# Point mutations in a minibinder against an Erysipelotrichaceae CYTH domain-containing protein

Target, the CYTH domain-containing protein: MLNNQERELKVLLTREQYEKLLNSYDFNSPVLQKNTYYDSADEELKNKKIGLRIRMIGNQNILTVKKPKDAITKYEYEFPISDESISIENLHPSERDHLESIIHVDQPVYPTVVFETVRYNLQTQDATISLDQTDFDGHRDYELEYEYLEDHDGISKLNEFLKPIGIQYEKNGPSKLARAFQYKNQDKENL

Starting minibinder, 64 residues: MMTKEQELDWLVKYSLKYDVDDALRKAAFRAYNRMEQSGSPAADADWQRLLAEVREEVKRKERQ

Modelled complex:
Amino acid sequence: MLNNQERELKVLLTREQYEKLLNSYDFNSPVLQKNTYYDSADEELKNKKIGLRIRMIGNQNILTVKKPKDAITKYEYEFPISDESISIENLHPSERDHLESIIHVDQPVYPTVVFETVRYNLQTQDATISLDQTDFDGHRDYELEYEYLEDHDGISKLNEFLKPIGIQYEKNGPSKLARAFQYKNQDKENL
Amino acid sequence: MMTKEQELDWLVKYSLKYDVDDALRKAAFRAYNRMEQSGSPAADADWQRLLAEVREEVKRKERQ
């Protein structure tokens, strides 16, 4: 498998910051995504900081594996799967073989968290900017992602983009997957 | 005539601006996704019905 890298800066937003950015720039029309993440009962992938998901966009299903690299970079392996393959359990044999070429899990995997994201995109010469509203079960949050298309001073460019809301990039916070688990754990603690 | 993408954009922006009932908003998003998956006239009609319910809630909240 060739070295596939996703390099991005992430900024968590308040609802008001999200609305301000959305209204300040000419984003493309939104896309609705449904994300289902998978892991073994003993959380083998979480312990390795690996994300395994199926993302549904319209009638397209995309299997994604993300492996850690550094604070703003992950290895990302993606391939389309059949629209019949709505879960890891339902993968066609060739799709399962492809997945197994990317990762090995000793135990069976099951859905862990599901969340739905409305994503607005804006593409610059150097980057793709995504403005996300994500609904987790019982929770909603907002995020900007700045994904590099090529090497450049992304922090400077992102800070210019953030001027309407008066903040600056500092560091990447937790992923949507990590936040989904945080919300799920908060709900358990609250009764 | 608005495209489906323009309708989704309207739904996102106005449901936030007027704090539309969360259950209704989620139902509308799910109907949009089903319409995109099937493309059937029945799924399109269901999307249009739920979008109209959101529009009615927005109108009521605008008057307040």

The site on the target combined helical residues (Arg15, Tyr18, Glu19, Leu22) with strands carrying hydrophobic side chains (Leu32, Val118, Tyr120) and polar ones (Glu116, Gln133, Asp135, Arg140). Target loops added Ser29, Pro30 and Gly58. The binder met this surface with its first two helices and the loop between them.

Every binding outcome here rests on scoring the interface of a predicted structure, and neither structures nor outcomes were measured. Each mutation was made in the running best, initially the starting design, and compared with it.

## Trial 1: lysine in place of Glu5

Glu5, in the binder's first helix, rested against target Ser29. With lysine in its place, the design was predicted to bind far more weakly and was set aside. The variant could not be placed reliably on the target, so no contacts were available to explain the effect of reversing this charge.

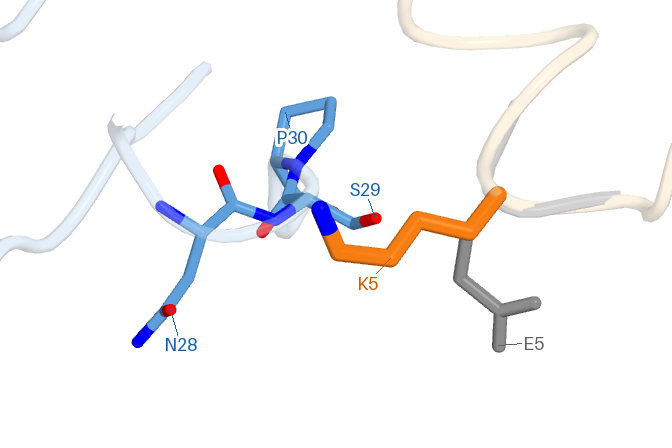
Lysine (orange) in place of binder Glu5 (gray), overlaid on the earlier pose, with target Asn28, Ser29 and Pro30 in blue. These views use one predicted model apiece and draw its polar contacts as dashes; some don't hold up in repeat predictions, and the text doesn't count them.

## Trial 2: phenylalanine in place of Lys13

Phenylalanine replaced Lys13, a first-helix residue that lay against target Leu22. The variant came out far behind in the prediction and was dropped. Its binding position was uncertain. A rigid ring may have fitted poorly where lysine could bend along the leucine and keep its charge in water.

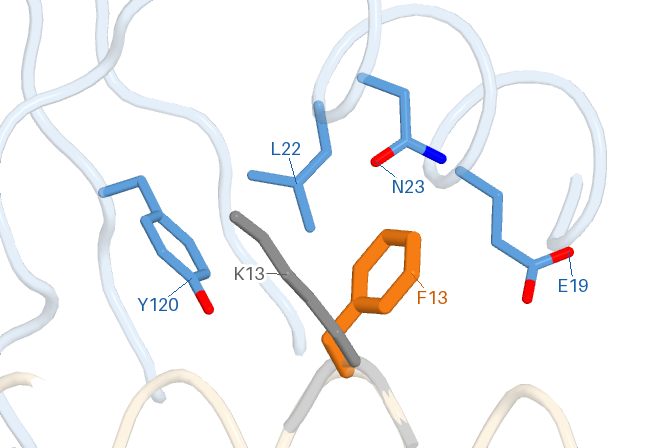
Phenylalanine in place of binder Lys13, overlaid on the earlier pose, with target Glu19, Leu22, Asn23 and Tyr120.

## Trial 3: tyrosine in place of Asp22

Asp22, in the binder's second helix, formed a salt bridge with target Arg140 and lay near the like charge of target Asp135. Tyrosine here was far inferior by the score, and the starting design remained the running best. No dependable complex emerged. Losing the charge pair probably cost more than relieving the repulsion gained.

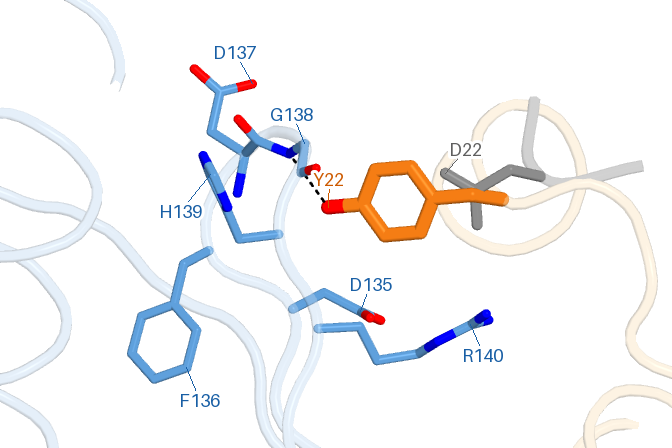
Tyrosine in place of binder Asp22, with the target stretch from Asp135 to Arg140.

## Trial 4: tyrosine in place of Arg25

Arg25, in the second helix, made a hydrogen bond to target Gln133 and a salt bridge with target Asp135, while pressing against the target's positively charged Arg140. Tyrosine in its place was expected to enhance affinity greatly, and this variant became the running best.

Tyr25 kept a hydrogen bond to Gln133 and lay against both that residue and Arg140. Binder Asp22 also ceased to sit close to target Asp135. A neutral ring can rest on an arginine without repelling it, so the removal of like-charge encounters plausibly outweighed the lost salt bridge.

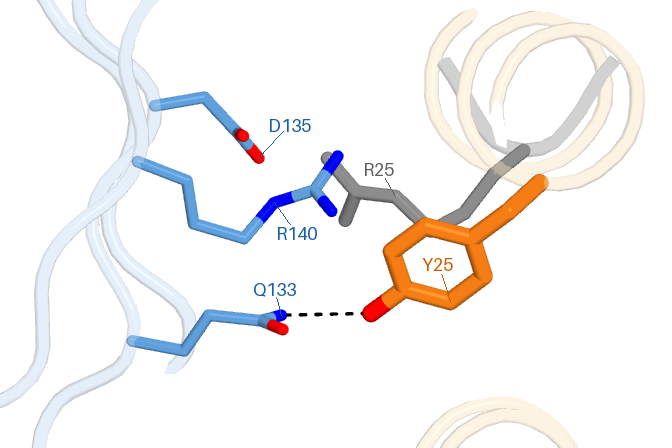
Tyrosine in place of binder Arg25, with target Gln133, Asp135 and Arg140.

## Trial 5: arginine in place of Lys17

Lys17, in the first helix, only grazed target Glu19. The arginine variant came out behind in the prediction and was not kept. Arg17 made equally marginal contact with Glu19, while binder Phe29 gained contact with target Glu116. These changes did not explain the decline.

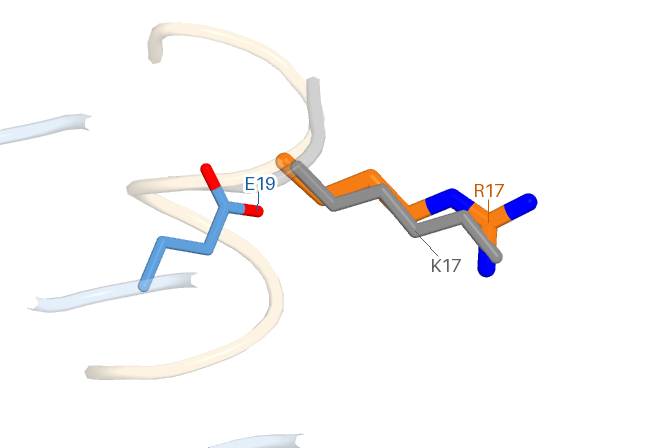
Arginine in place of binder Lys17, with target Glu19.

## Trial 6: lysine in place of Glu5, alongside Tyr25

Lysine again replaced Glu5, which still touched target Ser29, this time in the design carrying Tyr25. The variant was predicted to bind more tightly and became the running best.

Lys5 kept the Ser29 contact, and the differences lay elsewhere. Binder Phe29 moved from target Val118 to Glu116 and Asp135, and binder Arg30 formed a salt bridge with Glu116. Binder Asp9 lost its packing against target Tyr120 but kept the hydrogen bond. The benefit may therefore have been indirect. Only residue 25 distinguished this variant from that of trial 1, so the computed effect of Lys5 depended on its background.

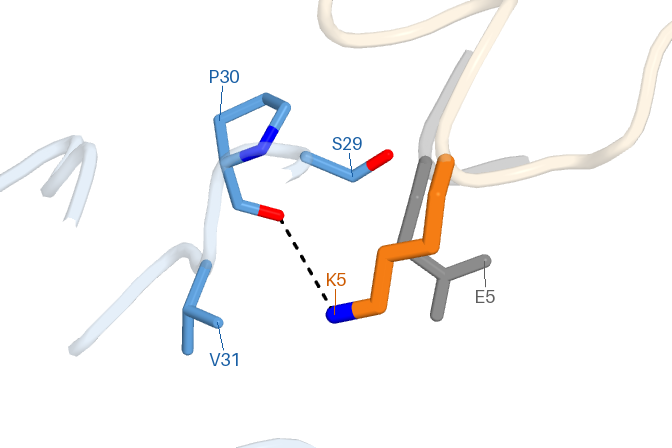
Lysine in place of binder Glu5, with target Ser29, Pro30 and Val31.

## Trial 7: tryptophan in place of Tyr25

Tryptophan replaced Tyr25, which hydrogen-bonded to target Gln133 and lay against it and Arg140. The mutation was expected to reduce affinity sharply, so tyrosine stayed.

Trp25 touched both target residues but lacked the hydrogen bond. The binder's first helix and loop gained contacts, whereas its Phe29 left target Leu32 and Glu116 and its Arg30 lost the salt bridge. Aromatic character alone seemed insufficient, and tyrosine's hydroxyl and smaller ring probably both mattered.

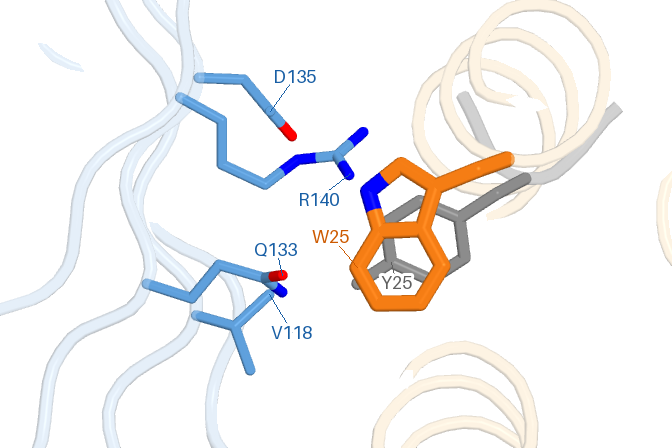
Tryptophan in place of binder Tyr25, with target Val118, Gln133, Asp135 and Arg140.

## Trial 8: tyrosine in place of Asp9

Asp9, in the first helix, touched target Pro30 and hydrogen-bonded to target Tyr120. By the score, the tyrosine variant was far inferior, and it was discarded. The prediction did not settle on a bound arrangement. A short carboxylate is well suited to accepting a hydrogen bond from a tyrosine hydroxyl, and a bulky ring may have disrupted that pairing.

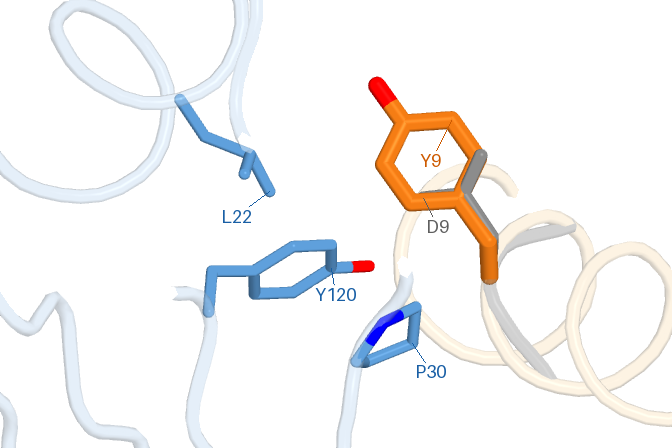
Tyrosine in place of binder Asp9, overlaid on the earlier pose, with target Leu22, Pro30 and Tyr120.

## Trial 9: tyrosine in place of Leu16

Leu16, in the first helix, nestled among target Arg15, Tyr18 and Glu19, with a backbone hydrogen bond to Arg15. Much weaker binding was predicted with tyrosine there, and leucine was retained. The variant's placement was too uncertain for contacts to be read. The longer, polar-tipped ring possibly lacked room against the target helix.

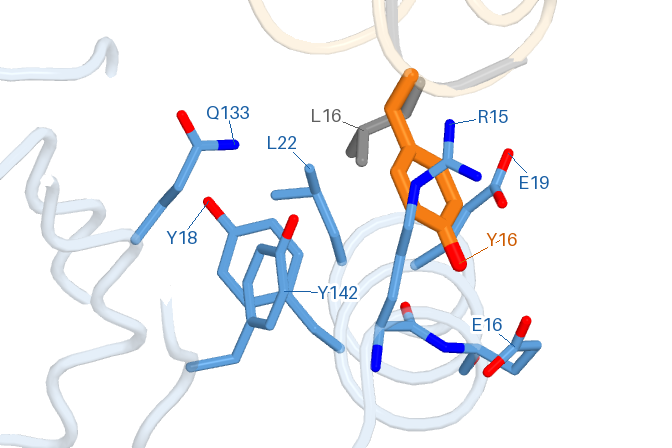
Tyrosine in place of binder Leu16, overlaid on the earlier pose, with target residues including Arg15, Tyr18, Glu19 and Tyr142.

## Trial 10: leucine in place of Phe29

Phe29, in the second helix, contacted target Leu32, Glu116 and Asp135. With leucine in its place, the design came out ahead in the prediction and became the running best.

Leu29 sat against target Val118 instead, and the salt bridge between binder Arg30 and target Glu116 disappeared. A compact aliphatic side chain on a valine was probably a better match than a phenyl ring beside carboxylates, which favor contact with water. The Arg30 salt bridge appeared dispensable.

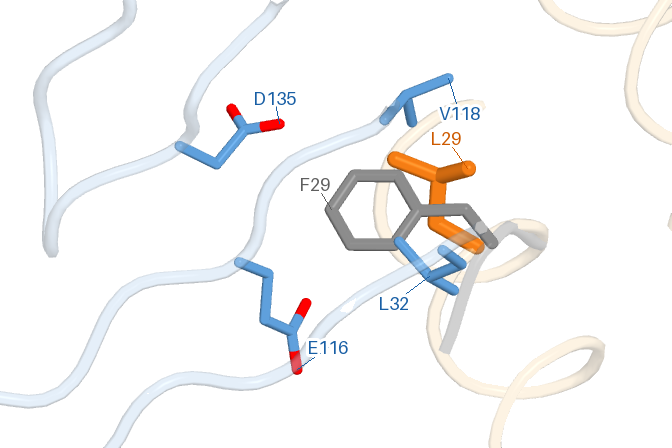
Leucine in place of binder Phe29, with target Leu32, Glu116, Val118 and Asp135.

## Trial 11: methionine in place of Val12

Methionine replaced Val12, a first-helix residue seated on target Val118 and Tyr120. This mutation was expected to reduce affinity and was not carried forward. Met12 kept both contacts and also reached target Gln133, while binder Leu29 gained target Leu32. Binder Tyr25 lost its packing against Gln133, which suggested that the longer side chain competed with it for space.

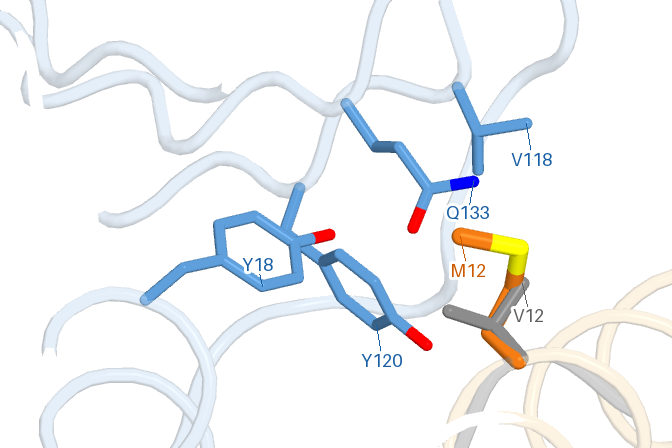
Methionine in place of binder Val12, with target Tyr18, Val118, Tyr120 and Gln133.

## Trial 12: serine in place of Asp22

In the running best, Asp22 met the target only through its salt bridge with Arg140. Serine put the design far behind in the prediction, and aspartate was kept.

Ser22 hydrogen-bonded to Arg140, but the binder shifted. Its Lys5 left target Ser29, and its Asp9 left target Pro30 and Tyr120. Binder Leu8 now touched Ser29, and binder Lys26 met target Leu32 and paired with Glu116. A neutral hydrogen bond apparently could not hold the binder as the charge pair had.

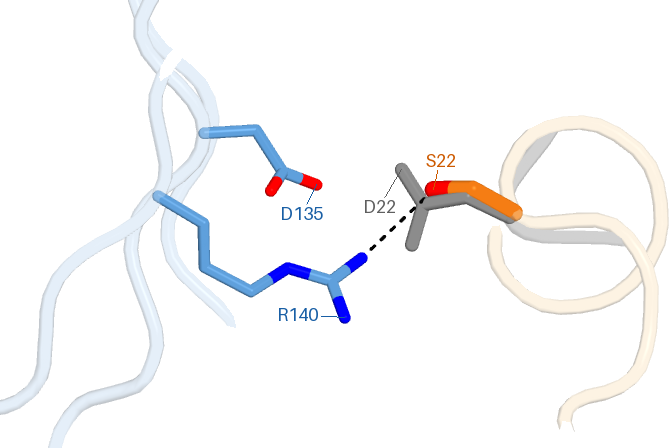
Serine in place of binder Asp22, with the earlier binder overlaid on the new pose beside target Asp135 and Arg140.

## Trial 13: phenylalanine in place of Val12

Val12, still against target Val118 and Tyr120, was changed to phenylalanine. The variant was predicted to bind much more weakly, leaving the running best unchanged.

Phe12 kept target Tyr120 but exchanged Val118 for Tyr18 and Leu22. Binder Tyr25 lost its packing against target Gln133 and Arg140, and target Leu32 touched binder Leu29 instead of binder Tyr32. As with methionine, extra bulk seemed to gain local contacts at the expense of Tyr25.

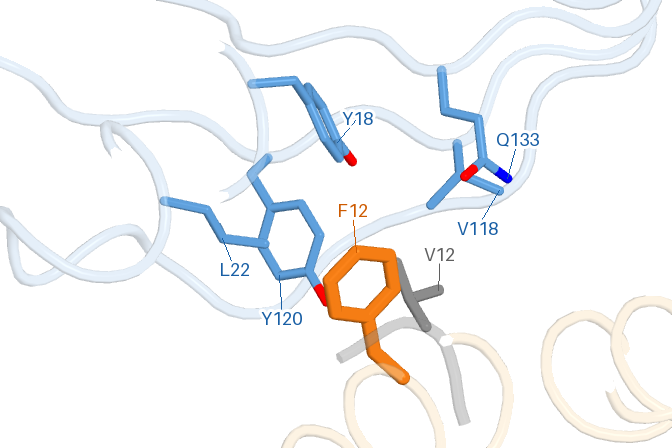
Phenylalanine in place of binder Val12, with target Tyr18, Leu22, Val118, Tyr120 and Gln133.

## Trial 14: glutamine in place of Glu36

Glu36, in the second helix, lay against the target loop at Gly58. The glutamine variant was about level by the score and was not adopted. Gln36 only brushed target Gly58 and Asn59, suggesting that neither the charge nor close contact mattered much here.

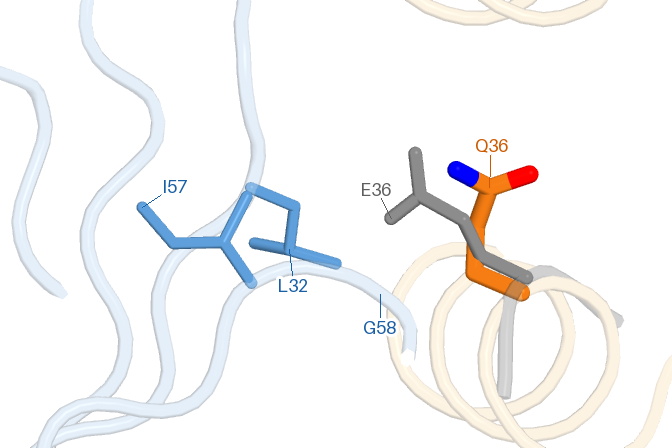
Glutamine in place of binder Glu36, with target Leu32, Ile57 and Gly58.

## Trial 15: isoleucine in place of Asp22

Isoleucine replaced Asp22, the salt-bridge partner of target Arg140. A large reduction in affinity was expected, and the mutation was rejected. Ile22 touched Arg140 but could not complement its charge. Aromatic, small polar and aliphatic replacements had all fallen far behind, pointing to the negative charge as the likely requirement.

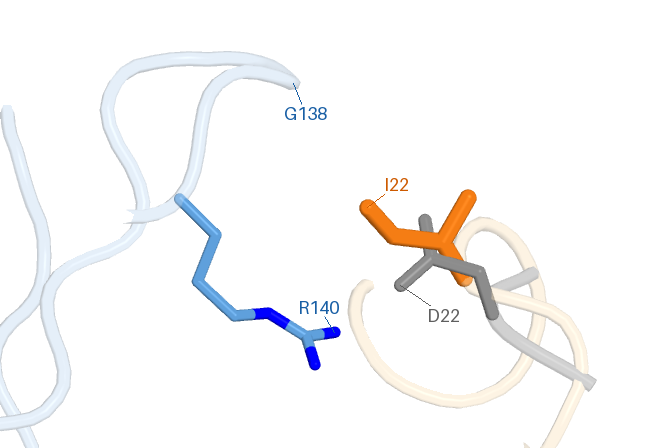
Isoleucine in place of binder Asp22, with target Gly138 and Arg140.

## The design with Lys5, Tyr25 and Leu29

Best design overall: MMTKKQELDWLVKYSLKYDVDDALYKAALRAYNRMEQSGSPAADADWQRLLAEVREEVKRKERQ

This design carried lysine in place of Glu5, tyrosine in place of Arg25 and leucine in place of Phe29. It was predicted to bind far more tightly than the starting design, and its interface was modelled with confidence.

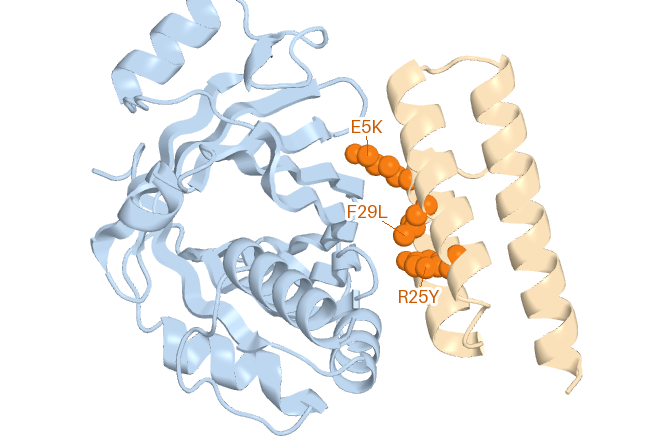
The whole final complex, with the target in pale blue, the binder in pale orange and binder Lys5, Tyr25 and Leu29 as orange spheres.

## What the predictions favored against this target

On the binder's second helix, the predictions favored aspartate at 22 to pair with target Arg140, tyrosine at 25 to lie against that arginine and hydrogen-bond to target Gln133, and leucine at 29 on target Val118. Position 36 tolerated either an acid or an amide.

On the first helix, they favored a short hydrogen-bond acceptor at 9 for target Tyr120, a small hydrophobic residue at 12 for target Val118 and Tyr120, flexible lysine at 13 along target Leu22, and leucine at 16 against the target helix. Lysine at 5 helped only with Tyr25 present. Binder Leu8 on target Pro30 and the salt bridge from binder Asp19 to target Arg15 persisted, but were not tested.

The predictions argued against removing the charge at 22, placing arginine or tryptophan at 25, or exchanging Lys17 for arginine. They also disfavored larger side chains at 9, 12, 13 and 16, where every aromatic replacement tried came out far behind.